# A minibinder for a DUF4258 protein

The target is a DUF4258 domain-containing protein from Hyphomicrobiales.

Target sequence: MTPAKGAAFHFTNHALAMMAERSIAREWVERTLLEPEHVEPDPRHAAVLRAFRPLPERDGRVLRVVYRHVDTHFHVITMFLDRGRSK

Starting binder: MSEMVKILFHDLEDHMRGEMRALSRRSRKFRKIRRLLRELIRAFRREELSEEKVLQFEKRLHAIIKMPNQ

This is the structural model for those sequences.
């Protein structure tokens, strides 16, 4: 039982590796999940969601976070910055 | 092949195709990503992907994206 009032997050090993490889701060991922601009289901995996938020730290580039809910926490699967939208 | 690997595969495929759409079809980056995408799809169809292998494909893609274009 967590007495904390905030959301709990679990990051897969793949997600952690992507964050390190692409210099994506954990705080950016958490912010995107807690205060997304947009959330939609993954088109191929019904239990999986995609959250989107522009990052002021990256000139407004949109971070896409792929996740699912497990009990009361976010299970983060992967993410990337959307370069295709910035042009 | 696990559900996690399928989720990672489809997300990476979408990412690769998105990067290709942002590039000239004549560019070296486009051709390298296209070749990498073909390798990824082949590995997926042959059920040879694992989370480790998907991460290796992610790293290879990132190296291509980081290539100088100017």
């Amino acid at each position: 039982m967590t007495p904390a009032k905030g959301a709990a997050f679990h990051f897969t090993n793949h997600a952690l590796a992507m964050m390190a490889e692409r210099s994506i701060a954990r705080e950016w991922v958490e912010r995107t999940l807690l205060e997304p601009e947009h959330v939609e289901p993954d088109p191929r995996h019904a239990a999986v969601l995609r959250a989107f938020r522009p990052l002021p730290e990256r000139d407004g580039r949109v971070l896409r976070v792929v996740y699912r809910h497990v009990d009361t926490h976010f299970h983060v699967i992967t993410m990337f910055l959307d370069r295709g939208r910035s042009k | 092949m696990s559900e996690m690997v399928k989720i990672l595969f489809h997300d990476l495929e979408d990412h690769m195709r998105g990067e290709m759409r942002a590039l000239s079809r004549r560019s070296r980056k486009f051709r390298k990503i296209r070749r990498l995408l073909r390798e990824l799809i082949r590995a997926f169809r042959r059920e040879e992907l694992s989370e480790e292998k998907v991460l290796q494909f992610e790293k290879r893609l990132h190296a291509i994206i980081k290539m100088p274009n100017q």

All the structures and binding outcomes we discuss are computed predictions, not measurements.

## Helix 1 near the target's His45, and outlying positions

We begin with I7Q+E58R. Ile7, on the binder's helix 1, rests against the target's His45, Val48 and Ile77. Glu58, on helix 3, touches target Met18 and forms a salt bridge and a backbone hydrogen bond with Arg22. By the score, this variant is far inferior to the start. It cannot be placed reliably on the target, so we have no new contacts to read. A polar group in a greasy patch could be responsible, as could a positive charge facing Arg22.

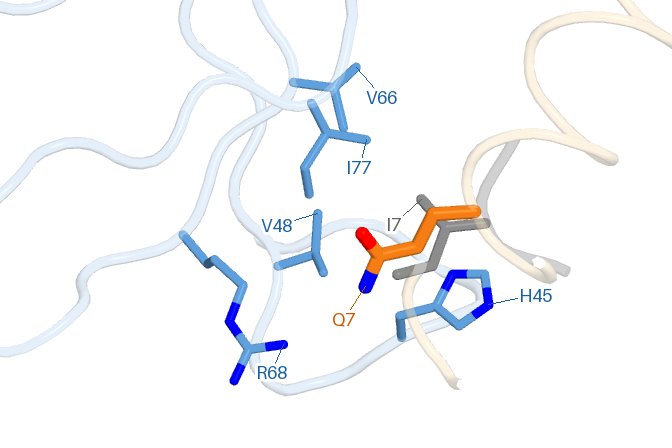
I7Q, with the old side chain in gray, the new one in orange, and target His45, Val48, Val66, Arg68 and Ile77 in blue. Dashes in these pictures mark polar contacts in a single prediction; the discussion ignores those that don't recur across predictions.

Back on the starting design, we try E3L+M4I. Binder Glu3 makes a salt bridge with target Arg68, and Met4 leans on target Ile77. The pair is computed to be unfavorable. Ile4 still meets Ile77, and binder Asp11 now reaches target Phe80, but Leu3 only grazes His45 and Arg68. The lost salt bridge is a plausible cause, though we cannot separate the changes.

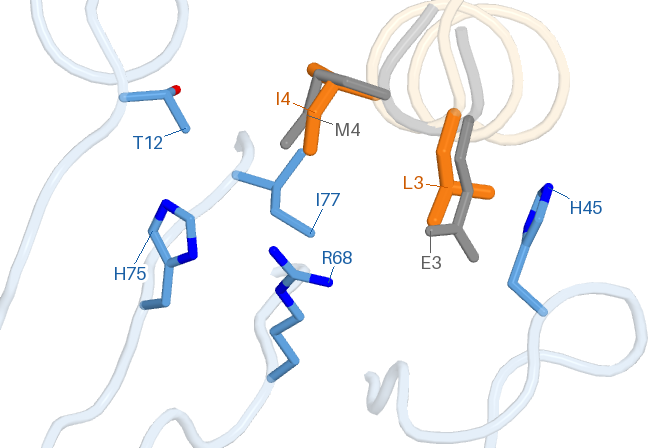
E3L+M4I beside target Thr12, His45, Arg68, His75 and Ile77.

K6W puts a large ring in place of binder Lys6, which hardly reaches target His45. The score is essentially unchanged. Trp6 lies against target Arg44 and His45, but the added contact apparently offers little, and we keep lysine.

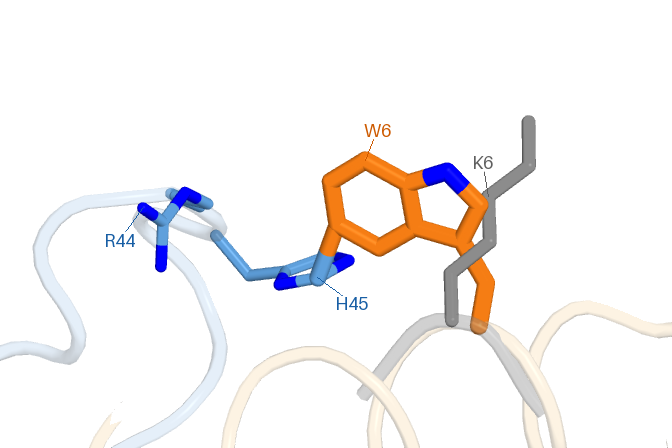
K6W beside target Arg44 and His45.

One turn along comes H10R. The binder's His10 touches target Arg44 and hydrogen-bonds to His45. This variant is inferior by the score. Arg10 stays against Arg44, bringing like charges together, and the hydrogen bond is gone. Either effect could account for the result.

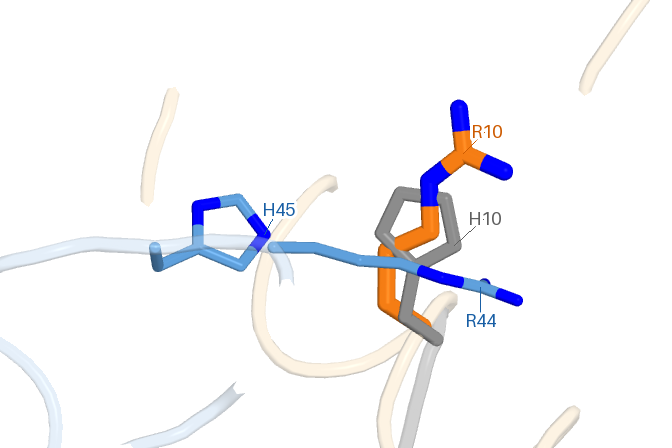
H10R with target Arg44 and His45.

R21Q changes binder Arg21, farther down helix 1, which has no lasting contact with the target. It is computed to be neutral. Gln21 finds no partner either, which probably explains why, and we leave the change behind.

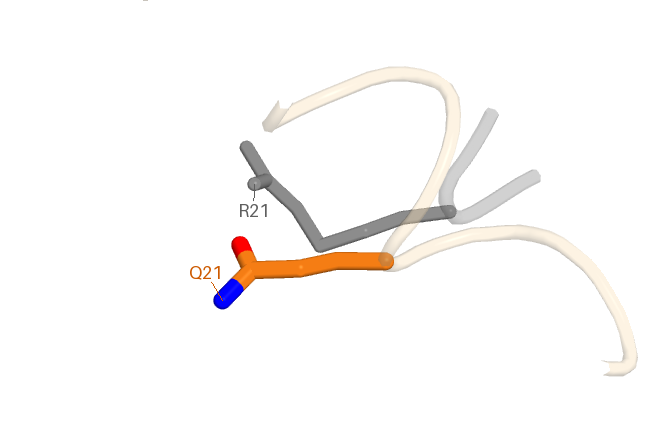
R21Q, with no target residue near enough to draw.

Over on helix 3, I65L reshapes a binder side chain that sits against target Arg83. The variant scores about level with the start. Leu65 does not maintain that contact, suggesting it contributes little. Ile65 stays.

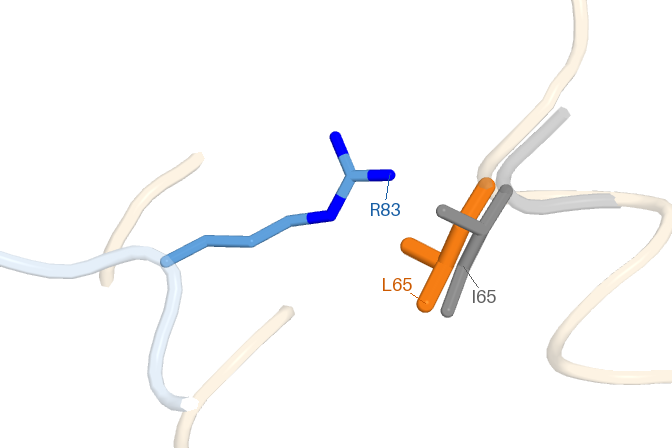
I65L near target Arg83.

## The target's helix from His14 to Arg22, and the nearby strands

Now consider L8I+L55A. Binder Leu8 nestles among target His14, Ile77 and Thr78, while Leu55 covers target His14 and Ala17. Together the changes are computed to be unfavorable. Ile8 retains only His14, and Ala55 scarcely reaches that residue. Thinner packing may be the reason, but we cannot assign it to either position.

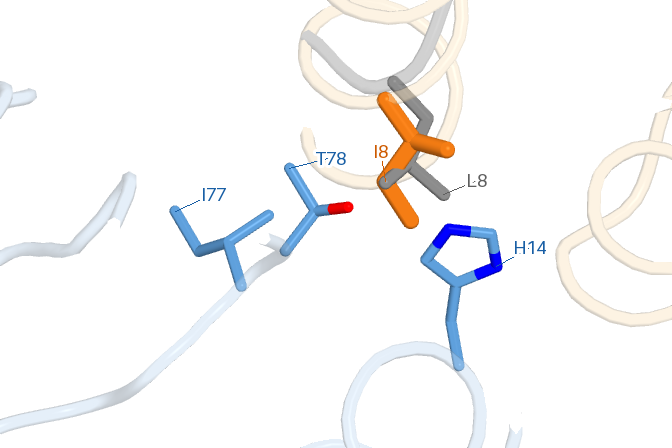
L8I among target His14, Ile77 and Thr78.

K59I replaces binder Lys59, which lies against target Glu21. This variant is superior by the score and becomes the best design so far. Ile59 touches the same glutamate, so the contacts do not explain the gain. We carry it forward.

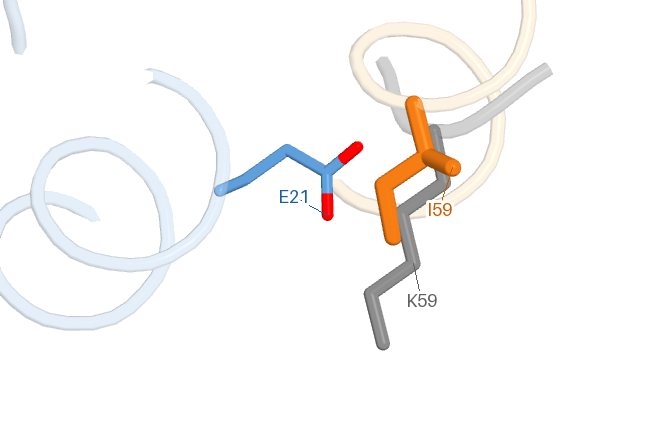
K59I facing target Glu21.

On that background we make E3R+H15Y. Binder Glu3 pairs with target Arg68, and His15 rests on target Phe80. The result is inferior by the score. Tyr15 keeps Phe80 and hydrogen-bonds to the backbone of target Leu81, while Arg3 bonds to that of Ala46. Elsewhere, binder Asp11, Leu12 and Glu58 gain contacts with target Arg50, Phe80 and His14, respectively. Yet Arg3 sits near the like-charged Arg68, and trading attraction for repulsion may outweigh those additions.

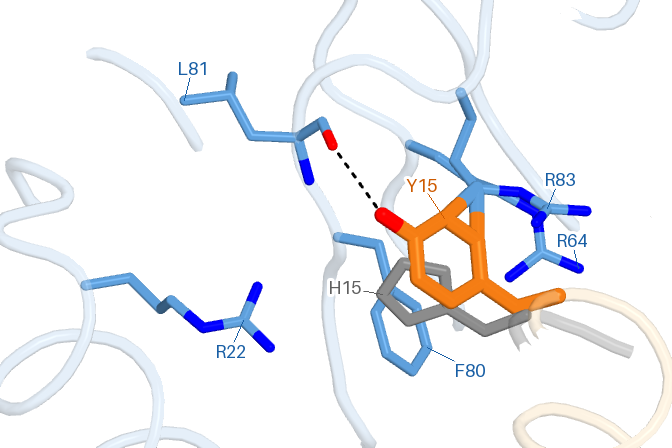
H15Y amid target Arg22, Arg64, Phe80, Leu81 and Arg83.

What about E51L? Binder Glu51, on helix 3, only brushes target His14. The change is computed to be strongly unfavorable. Leu51 brushes His14 just as lightly, and binder His62 gains contact with target Glu21. Nothing in these contacts accounts for so large a drop.

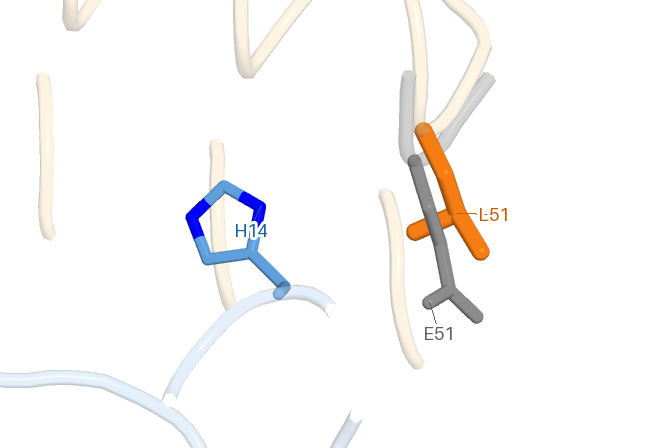
E51L near target His14.

E19V+H62R involves helices 1 and 3. Binder Glu19 lies along target Arg83 in a salt bridge, and His62 touches and hydrogen-bonds to target Arg22. By the score, the pair is far inferior to the best design so far. Val19 loses hold of the target. Arg62 gains a salt bridge to target Glu21 but presses its positive charge close to Arg22. Both the missing Arg83 pairing and that repulsion may contribute.

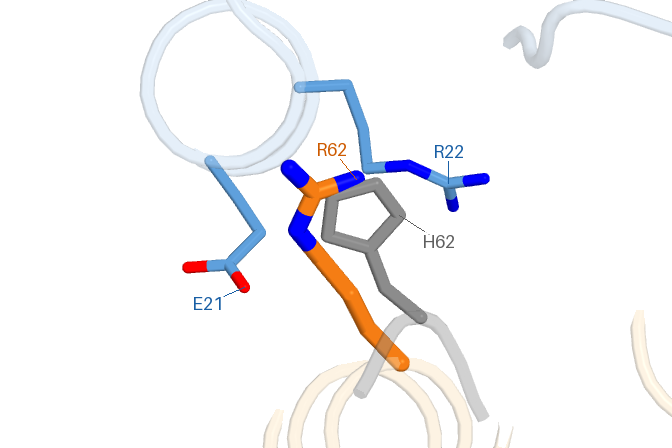
H62R beside target Glu21 and Arg22.

In L8M+E58Q, we alter binder Leu8, set against target His14, Ile77 and Thr78, and Glu58, which at this stage simply rests on target Met18. The combination is computed to be unfavorable. Gln58 keeps Met18, while Met8 keeps His14 and Ile77 but loses Thr78. Ile8 also loses Thr78, so leucine's shape may matter, although removing the charge at position 58 could matter too.

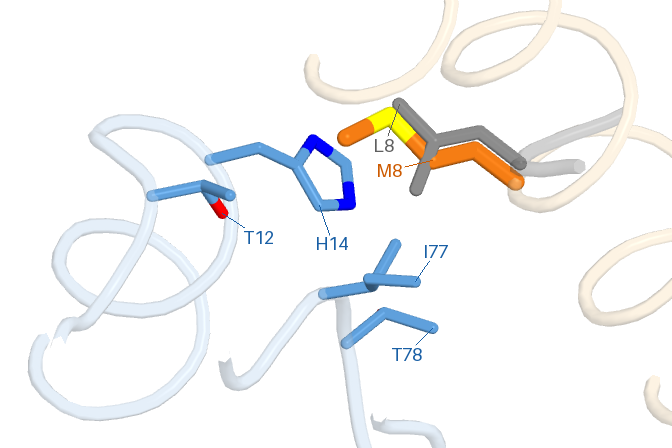
L8M with target Thr12, His14, Ile77 and Thr78.

## Around the target's Arg50 and Arg64

Next is D11Y+I59R. Binder Asp11 touches target Thr78 and holds Arg64 through a salt bridge and a backbone hydrogen bond; Ile59 meets target Glu21. This variant proves far inferior by the score. Tyr11 spreads over target Asp42, Arg50, Val66 and Phe80, hydrogen-bonding to Asp42, and Arg59 adds a salt bridge to Glu21. However, position 11 lets go of Arg64, and binder Asp14 loses its salt bridge to Arg50. This basic patch probably suits small acids better than a bulky ring.

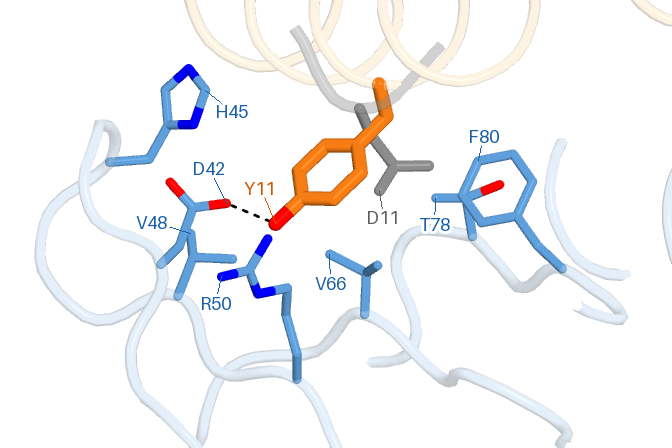
D11Y surrounded by target Asp42, His45, Val48, Arg50, Val66, Thr78 and Phe80.

D11Y+I65W again replaces the aspartate that holds target Arg64 and Thr78, this time along with binder Ile65, which by now has no persistent contact. It is computed to be highly unfavorable. Tyr11 makes the same contacts as before, and Asp14 again loses Arg50. Trp65 finds no partner, though binder Glu58 and His62 pick up target His14 and Glu21, respectively. The repeated pattern casts suspicion on D11Y, although we never see it alone.

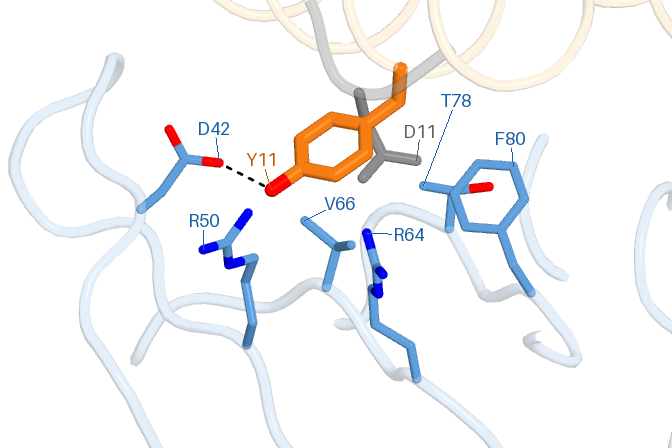
D11Y with target Asp42, Arg50, Arg64, Val66, Thr78 and Phe80.

## Along the binder's helix 3

K66A trims binder Lys66, which makes no sustained contact with the target. The variant comes out inferior by the score. Ala66 makes none either, so the interface offers no explanation.

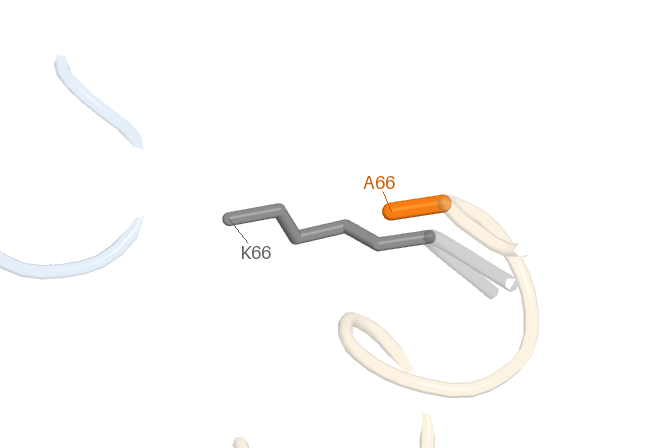
K66A, with no target residue within drawing distance.

L55K introduces a charge where binder Leu55 now lies across target His14, Ala17 and Met18. The change is computed to be favorable, and it joins K59I in the best design so far. Lys55 only skims those residues. Meanwhile, binder Asp14 settles against target Arg64, and binder His62 takes over from Ile59 against target Glu21. The benefit may come from a small shift in how the whole binder sits.

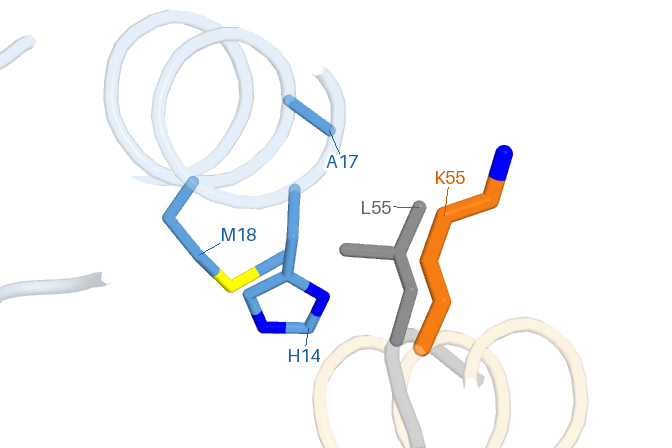
L55K opposite target His14, Ala17 and Met18.

From there we try E51V+H62N. Binder Glu51 is in marginal contact with target His14, while His62 touches target Glu21 and hydrogen-bonds to its backbone. The variant is superior by the score, and we keep both changes. Val51 remains at the fringe of His14, and Asn62 touches and hydrogen-bonds to Glu21. A compact, neutral amide may suit a spot near both an acid and a base, but neither change can take the credit alone. Notice that losing the charge at position 51 is tolerated here, unlike in E51L.

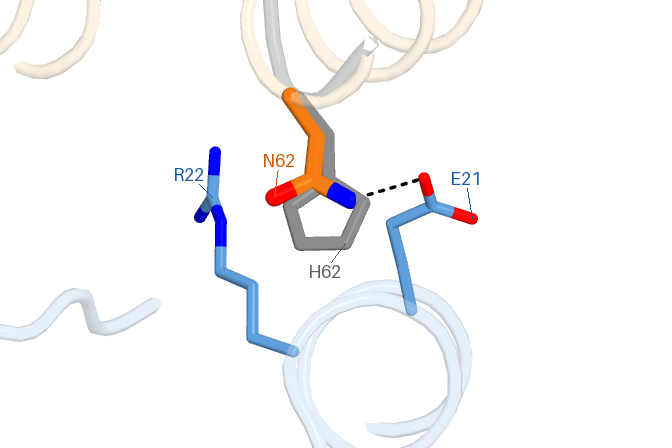
H62N beside target Glu21 and Arg22.

## The target's Arg83 and a binder loop

E19D keeps the charge but shortens binder Glu19, which lies against target Arg83 and forms a salt bridge with it. This is computed to be strongly unfavorable. Asp19 loses Arg83 and sits near the like-charged target Asp82. Binder Met4 also loses target Ile77, and Asp14 loses target Arg64, although binder His10 gains a hydrogen bond to target Arg44, and Leu12 and Glu58 reach target Phe80. Glutamate's extra methylene probably lets the charge reach a suitable partner.

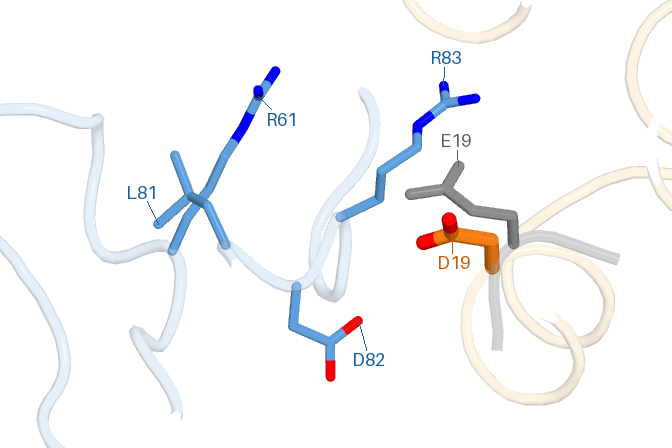
E19D near target Arg61, Leu81, Asp82 and Arg83.

E47G removes the side chain of binder Glu47, a loop residue with no regular partner on the target. The score hardly moves. Gly47 has no partner either, so the site seems tolerant, and we retain glutamate.

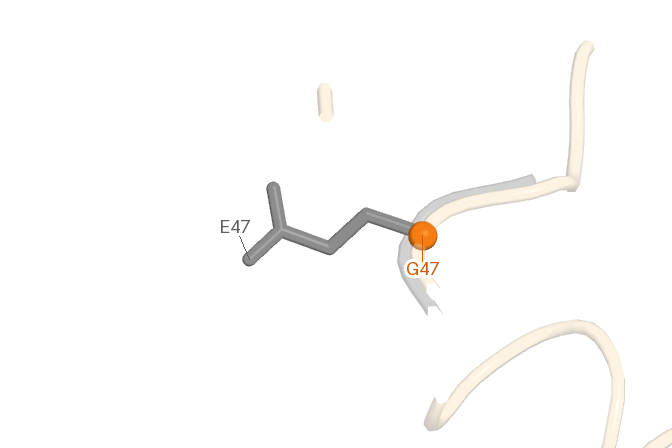
E47G, with no target residue close enough to show.

## The interface as a whole

The best design overall carries E51V+L55K+K59I+H62N. It is far superior to the start by the score, and its interface is predicted with confidence.

Final binder: MSEMVKILFHDLEDHMRGEMRALSRRSRKFRKIRRLLRELIRAFRREELSVEKVKQFEIRLNAIIKMPNQ

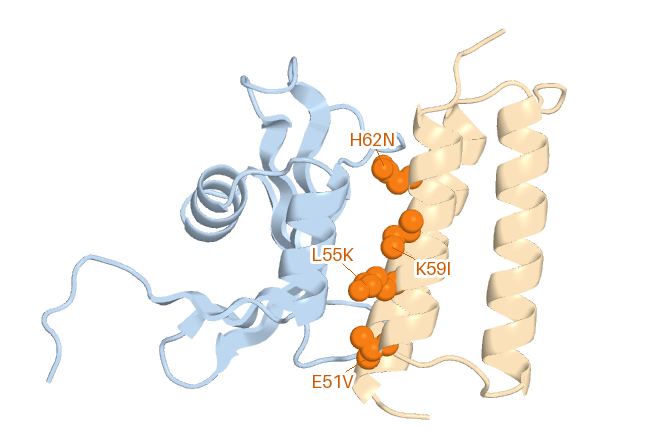
The final complex, with the target in pale blue, the binder in pale orange, and side chains that differ from the start as orange spheres.

So what does this target want? On binder helix 1, the predictions favor a hydrophobic patch followed by acids. Met4, Ile7 and Leu8 cover the target's surface around His14, Val48, Ile77 and Thr78. Binder Asp11 pairs with target Arg64, Asp14 with Arg50 and Arg64, and Glu19 with Arg83, where length appears to matter as well as charge. Binder His10 and His15 rest on target Arg44 and Phe80, and Glu3 now hydrogen-bonds to target His45.

On helix 3, they favor an acid at position 58, against target Met18 and Arg22, and a small polar residue at 62, facing target Glu21, though we see Asn62 only together with Val51. Binder Lys55 and Ile59 are each favored for less obvious reasons.

The predictions argue against arginine beside the target's arginines, a shorter acid at position 19, leucine at 51, alanine at 66 and, probably, a bulky ring at 11. Above all, they favor keeping the binder's acids within reach of the target's arginines over adding contacts at their expense.